A nanobody against an archaeal protein adenylyltransferase

The nanobody covers a mixed surface on its target, a protein adenylyltransferase from Archaea: a helical face with exposed methionine and leucine side chains, the neighbouring strands, and an acidic loop. The structures and all effects on binding described here come from a structure prediction model, so they are presumably sensible guesses, but none has been measured.

Target sequence: MNKRKIAEKFSKSLDYPGIERVILFGSVARREDKEDSDIDLLIISANKIEAKNEVMRKVTDVLLETGIYVSAKVISPDEFERLQNTHFISQVKKEGVPIG

Starting nanobody: QVQLVESGGGSVQAGGSLRLSCAASGTTLSIYIVGWFRQAPGKEREGVAALNGGDGSTYYADSVKGRFTVSLDNAKNTVYLQMNSLKPEDTALYYCAAFLIDDDAGDDGDYPRYWGQGTQVTVSA

This is the structural model for those sequences.
């Protein structure tokens, strides 16, 4: 199964309206992923606690269905702005692929 | 350092029961998704059941719903897989794995995940 398509399906399945952005990064975004690679996502959402609950439900569904772990980081819009100059967020901005 | 140790595998006749254990040391399972996976010879590894250590939610593959139950004993830091009404197609090497639920923003390091060594379950017709 194509991991990019799995990530896109995952993003579409998220049912919490506070989620503002879903960004694919890491090896899948760079097209360097191997069979055992995680799908790395950055999810920007208001109401971080509620978003994490929905995200973890879907992460677990995908894990059982495909054996692939979606490694999702959930941050608030304020955290995203505060951390913009870190190496991590800079790399996500450079290589990330918006998928939701 | 985190270690997962599986036990409880063995041979049973169809219709029988087994209880697998996944004992963790070096961390608490409350911050992980703990999943059970299995792989039969010549097949791809597949997910069987999972438990969110943080909120206790449980998840099951359709092939095992109603027959398998995953649970967590926080005092023993151990996740169990109770397998009832076993069928020959449940024969496989069973693994537990722990996946970190959350990590702080601003860290692109590898997220820790841990696998046990596997325990064999064999179900004869």
């Amino acid at each position: 199964m194509n991991k990019r398509k799995i990530a896109e399906k995952f993003s579409k399945s998220l049912d919490y309206p506070g989620i503002e952005r879903v960004i694919l990064f890491g090896s899948v975004a760079r097209r360097e992923d191997k069979e055992d690679s995680d799908i790395d996502l950055l999810i920007i959402s208001a109401n971080k606690i509620e978003a994490k609950n929905e995200v973890m439900r879907k992460v677990t569904d995908v894990l059982l269905e495909t054996g692939i772990y979606v490694s999702a980081k959930v941050i608030s819009p304020d955290e995203f702005e505060r951390l913009q100059n870190t190496h991590f967020i800079s790399q996500v901005k450079k290589e990330g692929v918006p998928i939701g | 350092q985190v270690q997962l140790v599986e036990s409880g595998g063995g041979s049973v006749q169809a219709g029988g029961s087994l209880r697998l254990s996944c004992a963790a040391s070096g961390t608490t399972l409350s911050i992980y998704i703990v999943g059970w996976f299995r792989q039969a010879p010549g097949k791809e590894r597949e997910g069987v059941a999972a438990l969110n250590g943080g909120d206790g939610s449980t998840y099951y593959a359709d092939s095992v719903k109603g027959r398998f139950t995953v649970s967590l004993d926080n005092a023993k830091n151990t996740v169990y897989l109770q397998m009832n009404s076993l069928k020959p197609e449940d024969t496989a090497l069973y693994y537990c794995a722990a996946f970190l639920i959350d990590d702080d923003a601003g860290d692109d390091g590898d997220y820790p995940r841990y696998w046990g060594q596997g325990t064999q379950v064999t179900v004869s017709a």

Residues are numbered sequentially along each chain, with no antibody numbering scheme. At the start, binder Ile33 in CDR1, Phe37 in the framework, and Ala50 and Tyr59 in CDR2 lie along the target's helical face, from Met56 to Leu64. The long CDR3 supplies the other contacts. Every mutation is in the binder, and each variant is made from, and compared with, the best design so far.

Phe99Leu+Arg113Asp changes both ends of CDR3. Phe99 rests against target Leu63 and Tyr69, while Arg113 forms a salt bridge with target Asp38 and a hydrogen bond to the backbone of target Asp36. The variant ranks far worse and is dropped. It has no reliably predicted position on the target. A smaller hydrophobic side chain and a negative charge beside an acidic loop are both plausible causes.

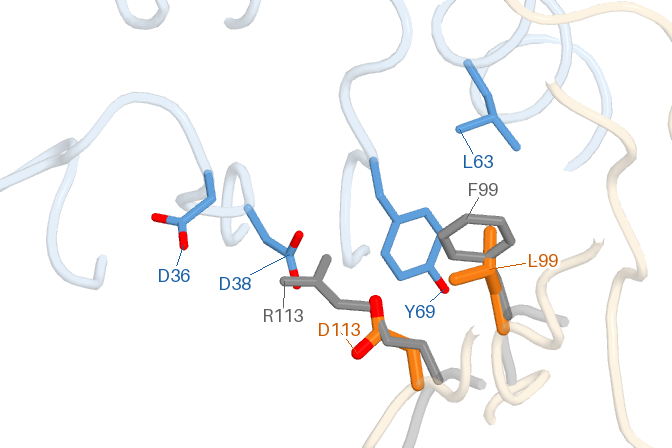
Phe99Leu+Arg113Asp, with old side chains in gray, new ones in orange, and target Asp36, Asp38, Leu63 and Tyr69 in blue. In every panel, a dashed line is a polar contact in that particular model; a bond that most other predictions lack is treated as absent in the text.

Ile33Lys+Phe99Ala replaces the CDR1 isoleucine that touches target Met56 and the ring that meets target Leu63 and Tyr69. Predicted binding is far weaker, and the starting design stays. The model cannot place this variant with confidence. Putting a charge against methionine and cutting the ring back to a methyl group could each spoil the hydrophobic fit.

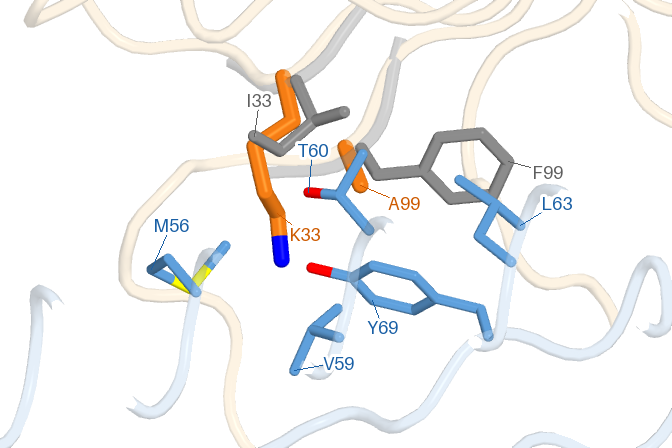
Ile33Lys+Phe99Ala, laid onto the earlier design's pose, with target Met56, Val59, Thr60, Leu63 and Tyr69.

Pro112Lys alters a CDR3 residue that has no consistent contact with the target. This variant outperforms the starting design in silico and becomes the best design so far. Lys112 forms a salt bridge with target Asp40. The gain probably comes from offering the acidic patch another positive charge, next to binder Arg113.

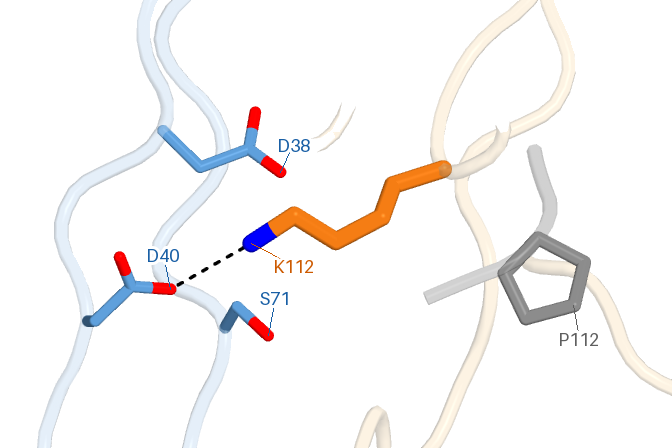
Pro112Lys with target Asp38, Asp40 and Ser71.

With Lys112 carried forward, Phe99Trp enlarges the ring that lies against target Leu63 and Tyr69. It ranks worse and is not kept. Tryptophan reaches the same target residues, so the contacts alone do not explain the loss. Its larger ring may simply match the shape of the site less well.

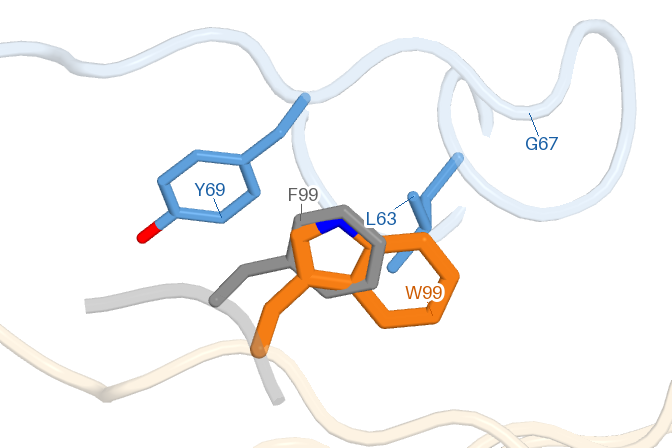
Phe99Trp with target Leu63, Gly67 and Tyr69.

Ala50Tyr+Ile101Ser acts on the helical face, where Ala50 of CDR2 meets target Leu64 and Ile101 of CDR3 meets target Met56. The pair is predicted to diminish binding sharply and is discarded. No dependable binding arrangement emerges. Tyrosine may be too large for the space that alanine fills, and serine may leave the methionine uncovered, but the effects cannot be separated.

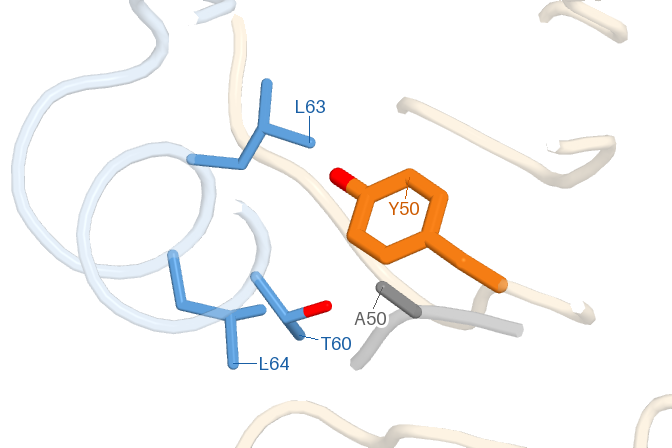
Ala50Tyr with target Thr60, Leu63 and Leu64.

Asp102Ser+Arg113Ser removes opposite charges from CDR3. Asp102 lies against target Lys73, and Arg113 bonds to target Asp36 and Asp38. Predicted binding is about unchanged, and neither mutation is adopted. Ser102 only grazes target Lys73, as Ser113 does target Asp38. The arginine's bonds may be dispensable with Lys112 nearby, or a gain at one position may hide a loss at the other.

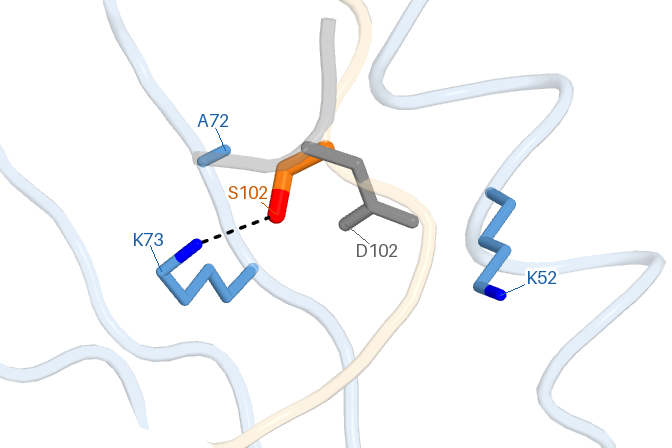
Asp102Ser with target Lys52, Ala72 and Lys73.

Phe99Val+Gly106Arg exchanges the ring beside target Leu63 and Tyr69 for a short branched side chain, and replaces a CDR3 glycine that brushes target Phe25. The variant underperforms by a wide margin in silico and is set aside. Its placement on the target is uncertain. Lost aromatic packing is a plausible cause, although a bulky arginine could also disturb the loop.

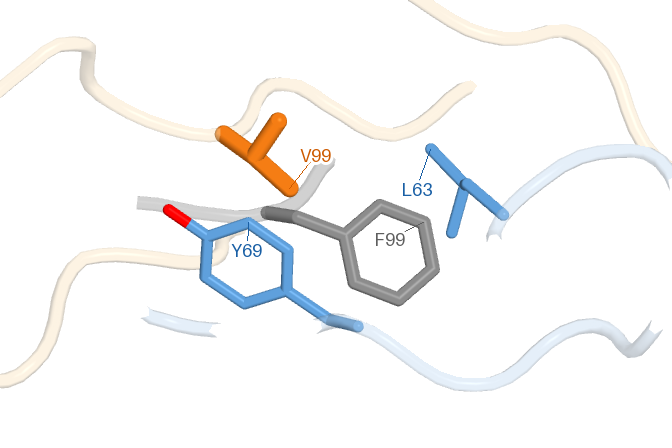
Phe99Val with target Leu63 and Tyr69.

Phe99Leu, now on its own, changes just the side chain that sits against target Leu63 and Tyr69. Predicted binding is far weaker, so phenylalanine stays. This mutation alone is enough to leave the model without a convincing complex. Hydrophobic character apparently does not suffice here: taken with the tryptophan result, this suggests that the site prefers a flat ring of phenylalanine's size.

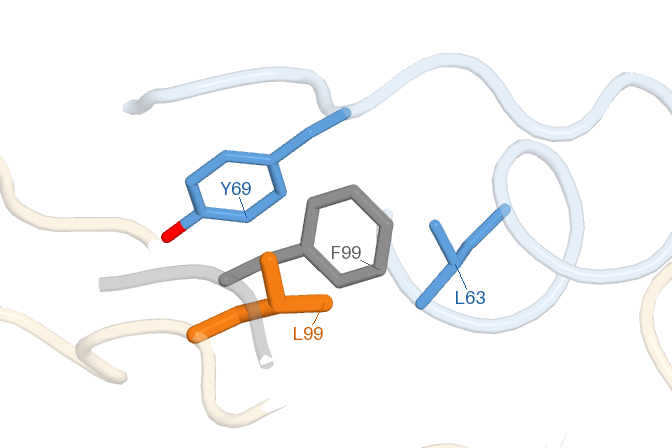
Phe99Leu with target Leu63 and Tyr69.

Asp103Leu puts a hydrophobic side chain at a CDR3 position with no lasting target contact. The variant ranks about the same and is not carried forward. Leu103 settles against target Lys52 and Met56, and its backbone hydrogen-bonds to that of target Val74. The added contacts bring no clear predicted benefit, and they do not reveal why.

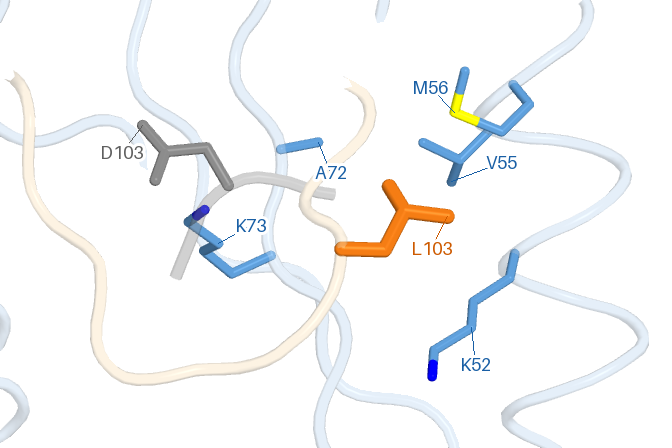
Asp103Leu, with the old binder laid onto the new pose, beside target Lys52, Val55, Met56, Ala72 and Lys73.

Gly106Pro+Asp107Gly stiffens one CDR3 position and loosens the next. In the best design so far, Gly106 lightly touches target Phe25, and Asp107 has no regular partner. The ranking hardly moves, and the pair is left behind. Pro106 leans on target Phe88, while Gly107 skims target Phe25 and Phe88. Any benefit from the proline's packing may be offset by the changed flexibility of the loop.

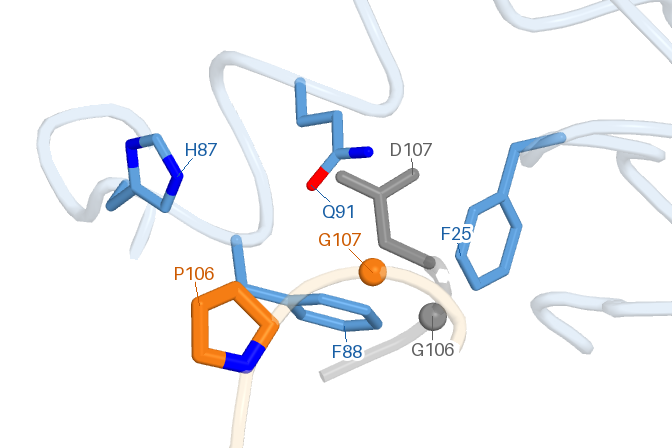
Gly106Pro+Asp107Gly, with the old binder laid onto the new pose, beside target Phe25, His87, Phe88 and Gln91.

Ile33Tyr+Gly54Ser changes the CDR1 contact with target Met56, along with a CDR2 glycine that makes no stable contact. It ranks far worse and is dropped. Tyr33 still touches target Met56 and also reaches target Val59 and Tyr69, while Ser54 finds no partner. These contacts do not account for the loss. The ring might crowd the interface, or serine might strain a turn suited to glycine.

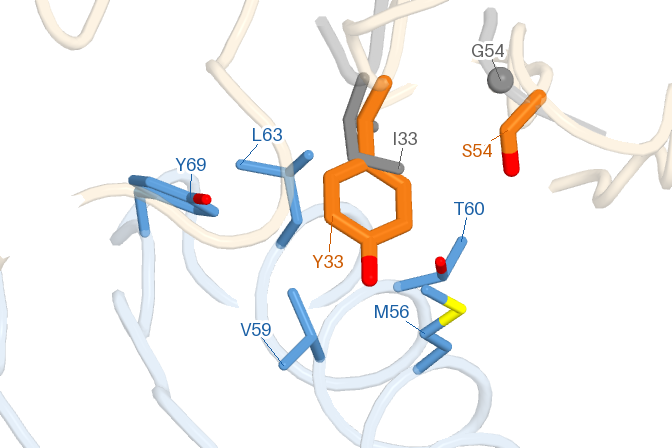
Ile33Tyr+Gly54Ser with target Met56, Val59, Thr60, Leu63 and Tyr69.

Asp102Ser+Ala105Val alters the middle of CDR3, where Asp102 lies against target Lys73 and Ala105 makes only glancing contact with target Phe88. The pair is predicted to boost binding and joins Lys112 in the best design so far. Val105 nestles among target Leu83, Phe88 and Ile89. Ser102 hydrogen-bonds to target Lys73 and, through its backbone, to target Lys52. Target Lys73 also gains a hydrogen bond from the backbone of binder Gly106 and a salt bridge with binder Asp108. Filling a hydrophobic patch and organizing the loop around the lysine may both help, but neither mutation is tested alone.

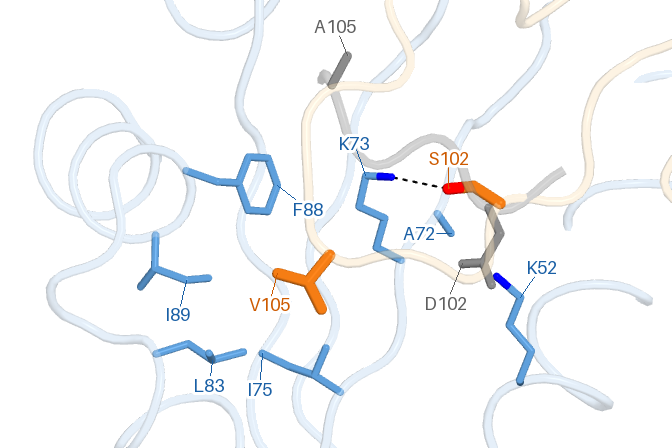
Asp102Ser+Ala105Val with target Lys52, Lys73, Ile75, Leu83, Phe88 and Ile89.

Tyr111Lys replaces a CDR3 tyrosine that touches target Ser71 in the starting design but has no persistent contact in the best design so far. Predicted binding is essentially the same, and tyrosine is retained. Lys111 finds no steady partner either, and binder Val105 loses touch with target Ile89. An extra positive charge seems to offer little without an acidic group to pair with.

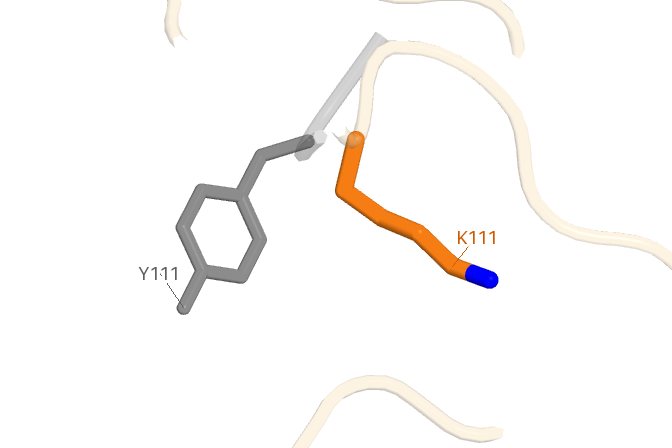
Tyr111Lys, with no target residue near enough to be drawn.

Asp103Leu is now made in the loop carrying Ser102 and Val105, where Asp103 forms a salt bridge with target Lys52. It underperforms in silico, so aspartate stays. Leu103 contacts target Lys52, Met56 and Ala72 and makes a backbone hydrogen bond with target Val74. Binder Asp104 takes over the salt bridge but loses its backbone bond to target Lys73, and the backbone of binder Ser102 switches from target Lys52 to Lys73. Binder Val105 parts from target Leu83, while framework Gly47 gains a backbone bond with target Leu64. The earlier neutral mutation probably carries a cost here because it rearranges a loop that now fits better.

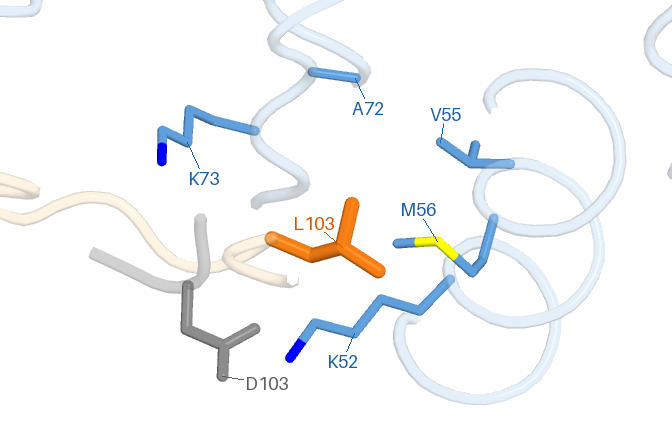
Asp103Leu with target Lys52, Val55, Met56, Ala72 and Lys73.

Asp108Ser swaps the CDR3 carboxylate that pairs with target Lys73 for a hydroxyl group. Predicted binding is weaker, and the mutation is not kept. Ser108 has no regular contact, and the backbone bond from binder Gly106 to target Lys73 also disappears. The salt bridge therefore seems both to attract the lysine and to hold the nearby loop in place.

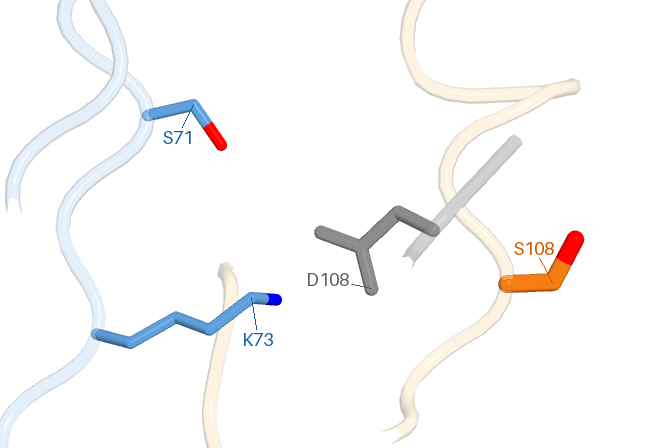
Asp108Ser with target Ser71 and Lys73.

Asn52Asp+Asp103Leu adds a charge in CDR2, where binder Asn52 just brushes target Met56, and replaces the aspartate paired with target Lys52. The variant ranks far worse and is discarded. Asp52 remains in faint contact with target Met56. Leu103 meets target Lys52 and Met56 and bonds to the backbone of target Val74, and the surrounding contacts shift as they do with Asp103Leu alone. The larger loss suggests an added cost from Asn52Asp, perhaps from placing an unpaired charge near a hydrophobic surface.

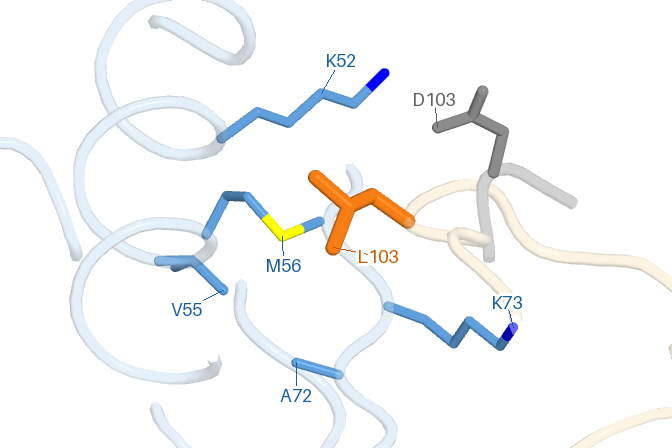
Asp103Leu, from the paired variant, with target Lys52, Val55, Met56, Ala72 and Lys73.

The best design overall is Asp102Ser+Ala105Val+Pro112Lys, with all its mutations in CDR3. It ranks far better than the starting design, and its interface is predicted with confidence.

Final nanobody: QVQLVESGGGSVQAGGSLRLSCAASGTTLSIYIVGWFRQAPGKEREGVAALNGGDGSTYYADSVKGRFTVSLDNAKNTVYLQMNSLKPEDTALYYCAAFLISDDVGDDGDYKRYWGQGTQVTVSA

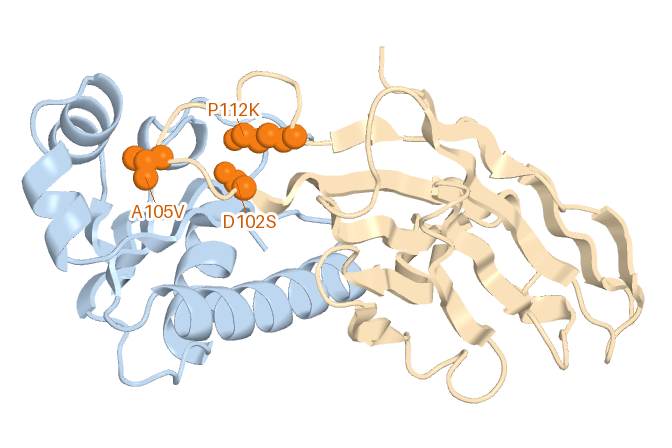
The whole final complex, with the target in pale blue, the binder in pale orange, and side chains that differ from the start as orange spheres.

Against this target, the predictions favor a closely fitted hydrophobic surface over the helical face. Binder Phe99 is the clearest requirement, lying against target Leu63 and Tyr69, where leucine ranks far worse and tryptophan worse. Around it, binder Ile33 and Ile101 cover target Met56, binder Phe37 and Ala50 meet target Leu63 and Leu64, and binder Tyr59 rests on target Arg57 and Thr60. Keeping isoleucine at binder positions 33 and 101, a small residue at 50 and a neutral one at 52 looks safest, although that evidence comes from paired mutations.

Along the rest of CDR3, the predictions favor side chains matched to specific partners. These are lysine at 112 for target Asp40, aspartates at 103 and 108 for target Lys52 and Lys73, and a hydrogen-bonding serine at 102 together with a compact hydrophobic valine at 105 for target Leu83, Phe88 and Ile89. Binder Arg113 suits the acidic loop but may be replaceable, and position 111 tolerates lysine. The changes to avoid are resizing Phe99, adding bulk or charge against the helical face, and giving up the salt bridges to the target's lysines, even in exchange for more modelled contacts.